Student: What surface of the target does this antibody Fv cover?

Tutor: The target is a GatB/YqeY domain-containing protein, and the Fv covers a mostly helical patch interrupted by a loop, where hydrophobic side chains lie among positively charged ones. The structures and changes in binding we discuss are predictions, not measurements.

Student: The target sequence is: MTTLKNQITDVLKATMRAKEMGKLTVIRGLQAAIKQIEVDERIELDDNQVLAVIEKQIKQRKESVKAFEGAGREDLASKEQAEIEILSQFLPEAMSEDELDSLIAQTIEAQGATSMKDMGKVMNSLRPIIAGRADPAQVSAKIKAKLG

The starting Fv is: VH: DVQLQESGPSLVKPSQTLSLTCSVTGDSITNDFRSWIRKFPGNRLEYMGYVIFDGKTEYNPSLKSRISITRDTSKNQYYLDLNSVTTEDTATYYCANDNKGYWGQGTLVTVSA VL: DIVLTQSPATLSVTPGNSVSLSCRASQSVKDYLHWYQQKSHESPRLLIKFVSKLESGIPSRFSGSGSGTDFTLSINSVETEDFGMYFCQQQYELVGTFGGGTKLEIK

In silico complex, binder last:
């Protein structure tokens, strides 16, 4: 079973052979971010921690896309979107709406959650399952709709 | 227009370090692989190594203990250092980019006592 | 090391005729094979990358083909400015190797 760090390295090697400099910059930037955390905290990141780094990189670029679109700079927004696509190749397959709705309902029932004071324990139980597969803001909104 | 220009000594004594500069105009050195290639008497070409935007390098295994390629992005220059030269290092040295395929004009370096 | 063998070493041609230059690799380089031209007193110029991708500004009479270990550069209707040296380069390993060259000369 190949770790996510190994998958990133394999894609890097292919990108270097193809001389795709824009893609190379994104992948090397991701590796640098991972290495910085590993050095600073004296740890080796596991796949879930690497997924969190990838998600942060994507979130930052989504904010840039919105800003550039709002300024009428579609050229810059398109560049950011292309970088999001490069990073997204390392994410696991997204959950369908039906999968997510079932999982949320099952988790609420299993936790005995009845009100918004239970949001934290429902979300904490879901977090490892949905990592990289669903938008936490969407999940939070769906939980709120059921408990509120 | 893109130009690459090698500069440095034309004569180096055995056991010394050969140091060359590639000055690039019309393009950022961060936009491509930045390489050094040499052409020996008899027209044999040898790829010596490269550096990319973040300083990552890879060197020809035949040179690995003697070669260093570095860059200064603020000057848009990159450099070759080849230690402990012998007469077999006599060659025309080129700096080049890989993706666009632009080469400098080349500089002949003779290693002789 | 991956060895590239170019043949013939010298190729004499009358302008207007077509030619093919061979490059053979000692092991597969997939499609990571590039072609350069070097005229007298000039630096090498990239003609084709990745076997068949013609570089901007290179005339359409140049074409490349092959895969794996056997590669061909073709020049349809050779012109006088085409005479010079032609090198193949593999970059399956990024610090790759060059062939020994083919000299294209006027007959």
């Amino acid at each position: 079973m190949t770790t996510l760090k190994n998958q990133i390295t394999d894609v890097l090697k292919a990108t270097m052979r193809a001389k795709e400099m824009g893609k190379l910059t994104v992948i090397r930037g991701l590796q640098a971010a991972i290495k910085q955390i590993e050095v600073d905290e004296r740890i080796e990141l596991d796949d879930n921690q690497v997924l969190a780094v990838i998600e942060k990189q994507i979130k930052q670029r989504k904010e840039s896309v919105k800003a550039f679109e709002g300024a009428g700079r579609e050229d810059l927004a398109s560049k950011e979107q292309a970088e999001i696509e490069i990073l997204s190749q390392f994410l696991p397959e997204a959950m369908s709406e039906d999968e997510l709705d079932s999982l949320i309902a099952q988790t609420i029932e299993a936790q005995g959650a009845t009100s918004m004071k239970d949001m934290g324990k429902v979300m904490n139980s879901l977090r490892p399952i949905i990592a990289g597969r669903a938008d936490p803001a969407q999940v939070s909104a769906k939980i709120k709709a059921k408990l509120g | 227009d893109v130009q690459l220009q090698e500069s440095g000594p034309s004569l180096v004594k055995p056991s010394q370090t050969l140091s060359l500069t590639c000055s690039v105009t019309g393009d950022s050195i961060t936009n491509d692989f930045r390489s050094w290639i040499r052409k020996f008497p008899g027209n044999r070409l040898e790829y010596m190594g490269y550096v990319i935007f973040d300083g990552k390098t890879e060197y020809n295994p035949s040179l690995k203990s003697r070669i260093s390629i570095t860059r200064d992005t603020s000057k848009n220059q990159y450099y070759l250092d080849l230690n402990s030269v012998t007469t077999e290092d006599t060659a025309t040295y080129y700096c080049a980019n890989d993706n666009k395929g632009y080469w400098g004009q080349g500089t002949l370096v003779t290693v002789s006592a | 090391d991956i060895v590239l063998t170019q043949s013939p070493a010298t190729l004499s041609v009358t302008p207007g005729n077509s030619v093919s230059l061979s490059c053979r690799a000692s092991q597969s380089v997939k499609d990571y094979l590039h072609w350069y031209q070097q005229k007298s007193h000039e630096s090498p110029r990239l003609l084709i990358k990745f076997v068949s991708k013609l570089e901007s500004g290179i005339p359409s009479r140049f074409s490349g083909s092959g895969s794996g270990t056997d590669f061909t550069l073709s020049i349809n209707s050779v012109e006088t400015e085409d005479f010079g040296m032609y090198f193949c380069q593999q970059q399956y390993e990024l610090v790759g190797t060059f062939g020994g060259g083919t000299k294209l000369e006027i007959k």

How do we tell the residues apart?

Tutor: HC and LC mark the binder's heavy and light chains, each numbered sequentially. Residues without a chain label are the target's. Each trial is compared with the incumbent, the best design so far.

Student: We begin with HC Lys56 to Leu and LC Tyr92 to Ser. What happens?

Tutor: HC Lys56, in CDR-H2, lies against Met16 and Arg28. LC Tyr92, in CDR-L3, rests on Arg17 and hydrogen-bonds to it through its backbone. Predicted binding is improved, and both swaps carry forward. The leucine keeps the lysine's partners, while the serine gives up the packing but retains the backbone bond. Nearby, HC Ile52 reaches Leu24 and LC Leu94 reaches Lys13. Removing a positive charge beside Arg28 plausibly helps, though neither swap is tested alone.

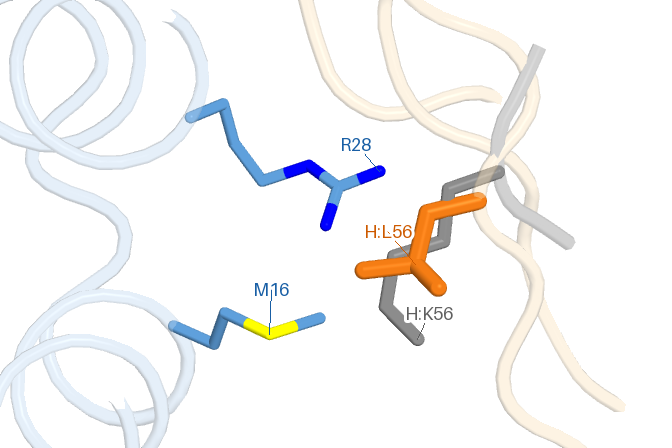
HC Lys56 to Leu beside Met16 and Arg28, with the old side chain gray, the new one orange and target residues blue. Only one of the repeated predictions is pictured each time, with dashes for its possible hydrogen bonds; only those that persist from model to model count as bonds in the text.

Student: What about LC Gln91 to Asn with LC Glu93 to Asp?

Tutor: In the incumbent, LC Gln91 only grazes Arg17 and Lys19, and LC Glu93 grazes Arg17. The modelled interaction gets stronger, so this pair joins the incumbent. LC Asn91 hydrogen-bonds to the backbone of Arg17, while LC Asp93 makes no lasting contact. The shorter amide seems better placed for that backbone, although the credit belongs to the pair.

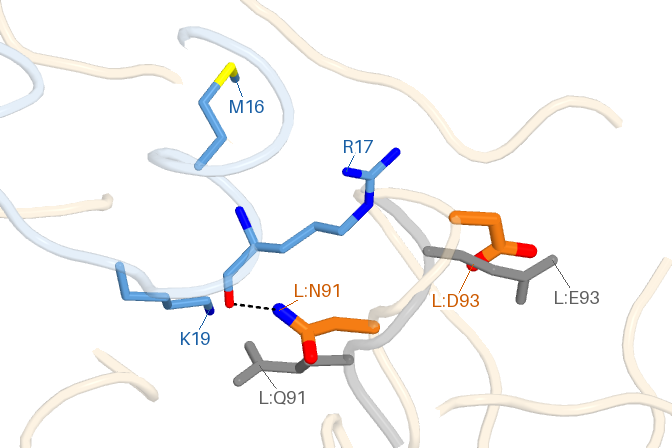
LC Gln91 to Asn and LC Glu93 to Asp, with Met16, Arg17 and Lys19.

Student: And HC Phe33 to Leu with LC Phe50 to Leu?

Tutor: HC Phe33, in CDR-H1, sits against Lys19, Met21 and Leu24; LC Phe50, in CDR-L2, covers Ala18. The variant scores far below the incumbent. LC Leu50 still meets Ala18, but HC Leu33 merely brushes Met16 and Leu24, and HC Phe53 loses Met21 and Leu24. Leucine is probably too small to replace a ring spanning that hydrophobic patch.

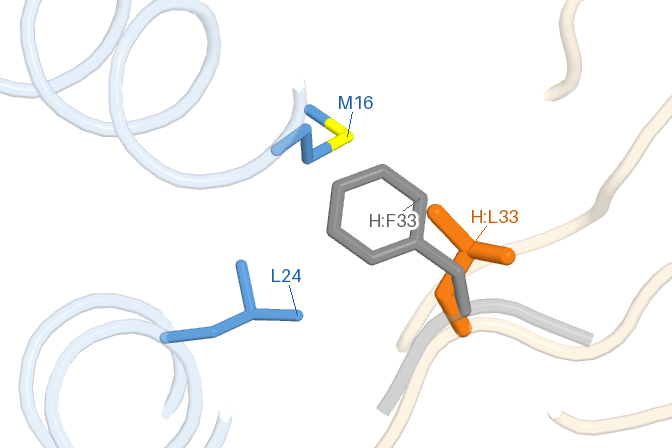
HC Phe33 to Leu near Met16 and Leu24, with the old binder laid onto the new pose.

Student: How does HC Asp54 to Gly fare with HC Leu56 to Phe?

Tutor: HC Asp54 forms a salt bridge with Arg28, and HC Leu56 touches Met16 and Arg28. Predicted binding is greatly reduced. The variant has no reliable placement on the target, so any explanation rests on the old contacts. Glycine cannot supply the charge, and phenylalanine may crowd the leucine's space.

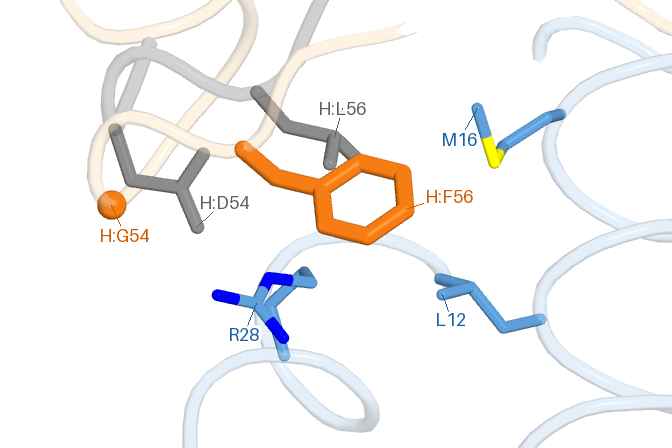
HC Leu56 to Phe and HC Asp54 to Gly, with Leu12, Met16 and Arg28.

Student: Suppose we take HC Asp32 to Phe and HC Asp54 to Tyr.

Tutor: HC Asp32 has only a glancing contact with Met21, while HC Asp54 pairs with Arg28. This design is far inferior by the score, and its position on the target is uncertain. Losing the salt bridge is a likely cause, though the new bulk in CDR-H1 could also contribute.

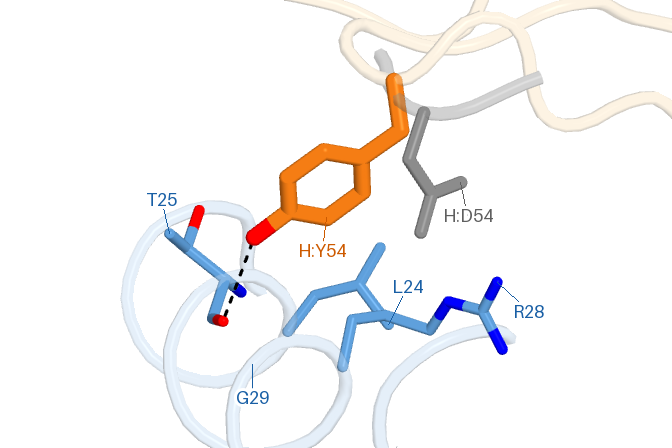
HC Asp54 to Tyr, with Leu24, Thr25, Arg28 and Gly29.

Student: What comes of HC Tyr50 to Ser and HC Phe53 to Tyr?

Tutor: HC Tyr50 leans on Met16, and HC Phe53 lies across Met21, Leu24, Thr25 and Arg28. The modelled interaction gets much weaker, with no dependable binding arrangement. Serine may leave Met16 uncovered, and the added hydroxyl at HC 53 may be costly to bury without a partner. We cannot separate the two.

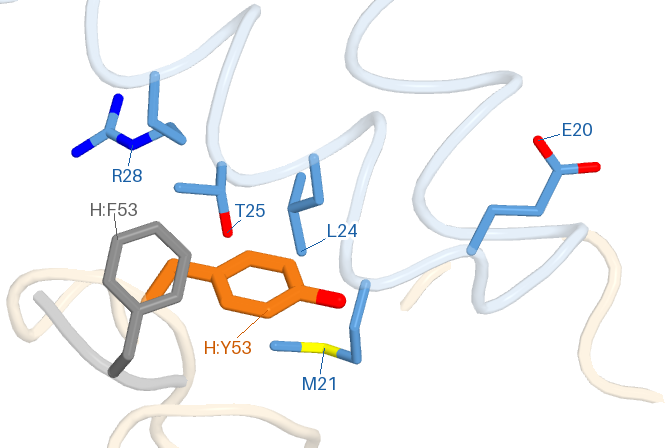
HC Phe53 to Tyr with Glu20, Met21, Leu24, Thr25 and Arg28, the variant laid onto the earlier design's pose.

Student: How about HC Asn31 to Val with LC Leu94 to Glu?

Tutor: HC Asn31 skims Met21, and LC Leu94 rests against Lys13. Predicted binding is reduced. The valine finds no stable contact. The glutamate forms no salt bridge with Lys13; its backbone instead bonds to Arg17, while LC Ser92 loses its own bond there and HC Asn99 loses its bond to Lys19. HC Tyr50 gains one to Arg17, but the rearrangement apparently costs more than it returns.

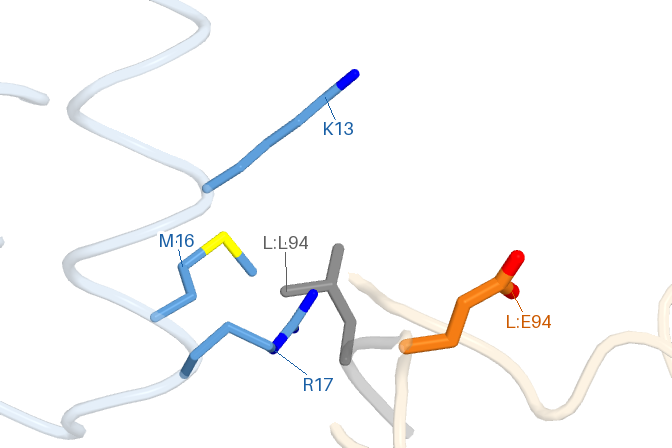
LC Leu94 to Glu, with Lys13, Met16 and Arg17.

Student: And HC Thr30 to Val with HC Asn99 to Ser?

Tutor: HC Thr30 is in marginal contact with Met21. HC Asn99, in CDR-H3, lies against Lys19 and hydrogen-bonds to its backbone. Predicted binding is essentially unchanged, and the incumbent stays. The valine remains peripheral, and the serine still touches Lys19 without the hydrogen bond. That bond therefore seems dispensable, unless the valine compensates.

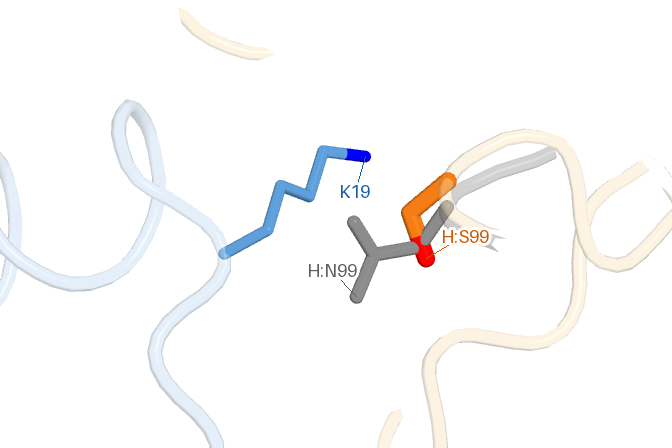
HC Asn99 to Ser beside Lys19.

Student: What does HC Asp54 to Ile do alongside LC Phe50 to Thr?

Tutor: The old residues provide the salt bridge to Arg28 and the cover over Ala18. The result scores well below the incumbent, by a large margin, and no pose can be trusted. Isoleucine cannot balance arginine's charge, and threonine offers far less nonpolar surface than a ring, so both sites may suffer.

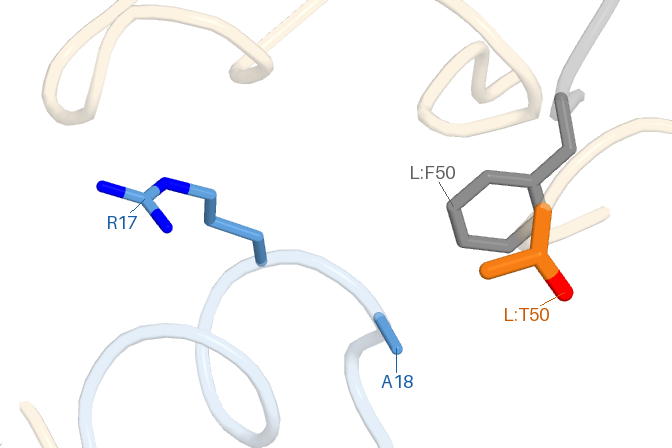
LC Phe50 to Thr, with Arg17 and Ala18.

Student: What if HC Asp54 to Tyr is combined with LC Phe50 to Leu?

Tutor: These again replace the partners of Arg28 and Ala18. Predicted binding is sharply reduced, without a convincing pose. LC Leu50 does reach Ala18 in its earlier trial, whereas both designs with HC Tyr54 lack a clear placement. That points toward the missing acid without proving it.

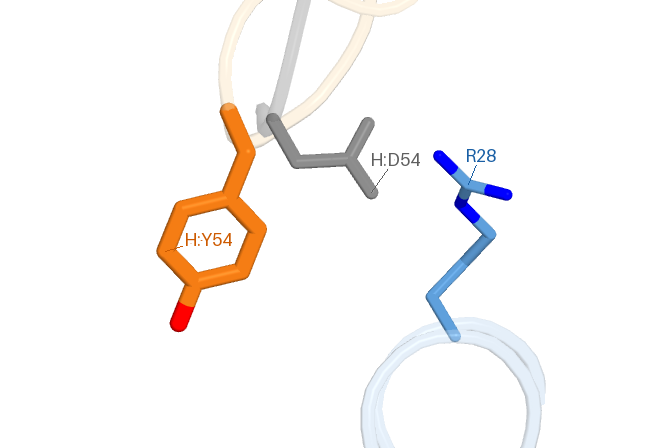
HC Asp54 to Tyr near Arg28, with the variant laid onto the earlier design's pose.

Student: And HC Asp54 to Glu with LC Phe50 to Tyr?

Tutor: We start from the same salt bridge and the same ring on Ala18. The variant is inferior by the score. HC Glu54 keeps the bridge, and LC Tyr50 stays on Ala18 while adding hydrogen bonds to the backbones of Arg17 and Ala18. HC Ile52, however, loses Leu24. Keeping the charge seems to preserve the pose, and the longer acid may displace CDR-H2, but the contacts do not fully explain the decline.

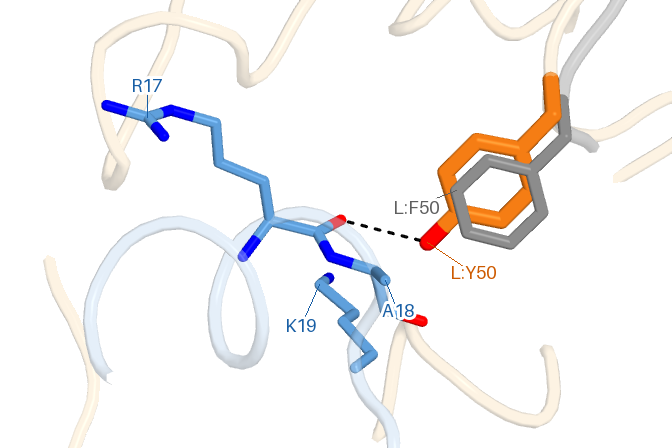
LC Phe50 to Tyr, with Arg17, Ala18 and Lys19.

Student: How do HC Asn99 to Trp and LC Phe50 to Val compare?

Tutor: HC Asn99 contacts Lys19 and its backbone, and LC Phe50 lies on Ala18. The modelled interaction gets weaker. The tryptophan spreads over Met16, Lys19, Glu20, Met21 and Leu24, and the valine still touches Ala18. But HC Phe33 loses Lys19 and Leu24, and HC Phe53 loses Met21. The large ring appears to compete for surface already covered, and the smaller valine may add to the cost.

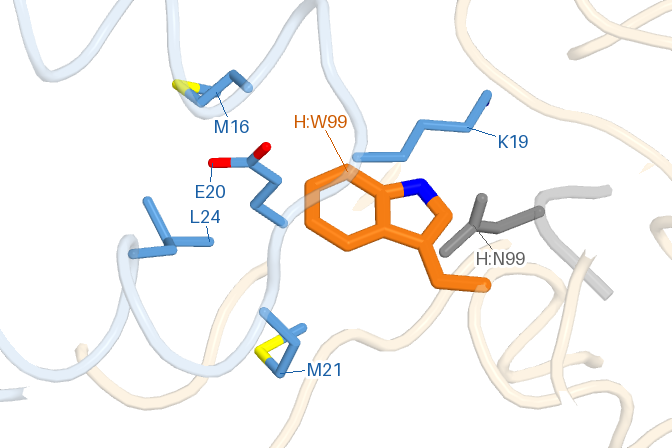
HC Asn99 to Trp, with Met16, Lys19, Glu20, Met21 and Leu24.

Student: What happens with HC Tyr50 to Met and LC Tyr32 to Asp?

Tutor: HC Tyr50 meets Met16, and LC Tyr32, in CDR-L1, lies along Arg17. Predicted binding is greatly reduced, and the placement becomes unreliable. An acid near arginine sounds attractive, but aspartate cannot provide a ring's broad face. Flexible methionine may likewise support Met16 less well than tyrosine.

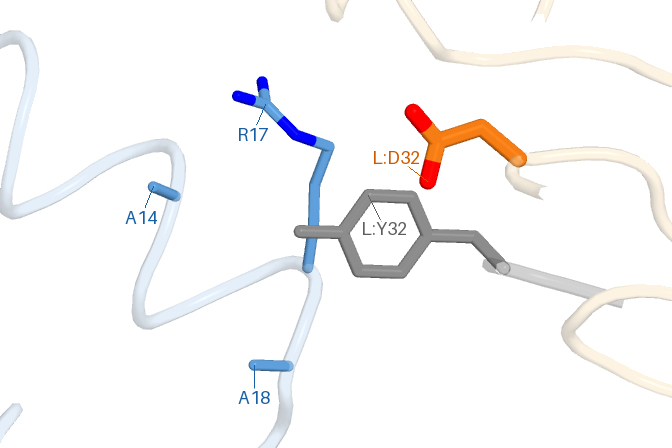
LC Tyr32 to Asp, with Ala14, Arg17 and Ala18.

Student: And HC Leu56 to Lys with LC Asn91 to Tyr?

Tutor: HC Leu56 touches Met16 and Arg28, and LC Asn91 bonds to the Arg17 backbone. This design scores far below the incumbent. The lysine keeps both contacts but brings its positive charge close to Arg28. The tyrosine settles against Lys19 and lacks the backbone bond. Repulsion and the lost bond probably both matter, which fits the earlier gains at these positions.

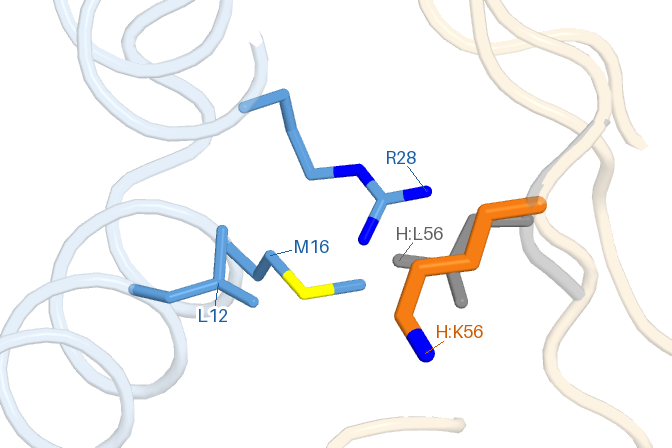
HC Leu56 to Lys, with Leu12, Met16 and Arg28.

Student: Which design comes out best overall?

Tutor: The one from the second trial, carrying HC Leu56, LC Asn91, LC Ser92 and LC Asp93. Its predicted binding is greatly improved over the start, with moderate confidence in the modelled interface. Its sequence is: VH: DVQLQESGPSLVKPSQTLSLTCSVTGDSITNDFRSWIRKFPGNRLEYMGYVIFDGLTEYNPSLKSRISITRDTSKNQYYLDLNSVTTEDTATYYCANDNKGYWGQGTLVTVSA VL: DIVLTQSPATLSVTPGNSVSLSCRASQSVKDYLHWYQQKSHESPRLLIKFVSKLESGIPSRFSGSGSGTDFTLSINSVETEDFGMYFCQQNSDLVGTFGGGTKLEIK

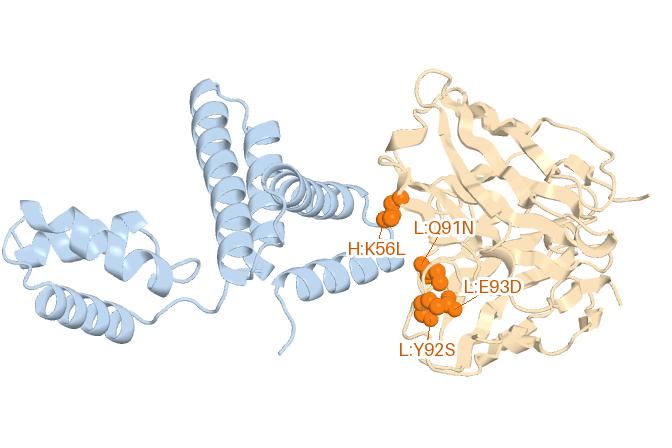
The whole final complex, with the target pale blue, the binder pale orange and side chains that differ from the start as orange spheres.

Student: So what does this target want from a binder?

Tutor: Every trial pairs two swaps, so preferences at single positions are inferences. The predictions favor phenylalanines at HC 33 and HC 53 over Met21 and Leu24, tyrosines at HC 50 against Met16 and LC 32 against Arg17, and phenylalanine at LC 50 over Ala18. Around Arg28, they favor aspartate at HC 54 and uncharged leucine at HC 56. In CDR-L3, asparagine at LC 91 and serine at LC 92 hold Arg17 through backbone hydrogen bonds, with leucine at LC 94 against Lys13. HC Asp98 pairs with Lys19 throughout the best design's interface, though no trial tests it, and HC 99 appears to suit a small polar residue.

They argue against removing the acid facing Arg28, placing a positive charge beside it, shrinking the aromatic rings, or adding bulk that displaces existing contacts.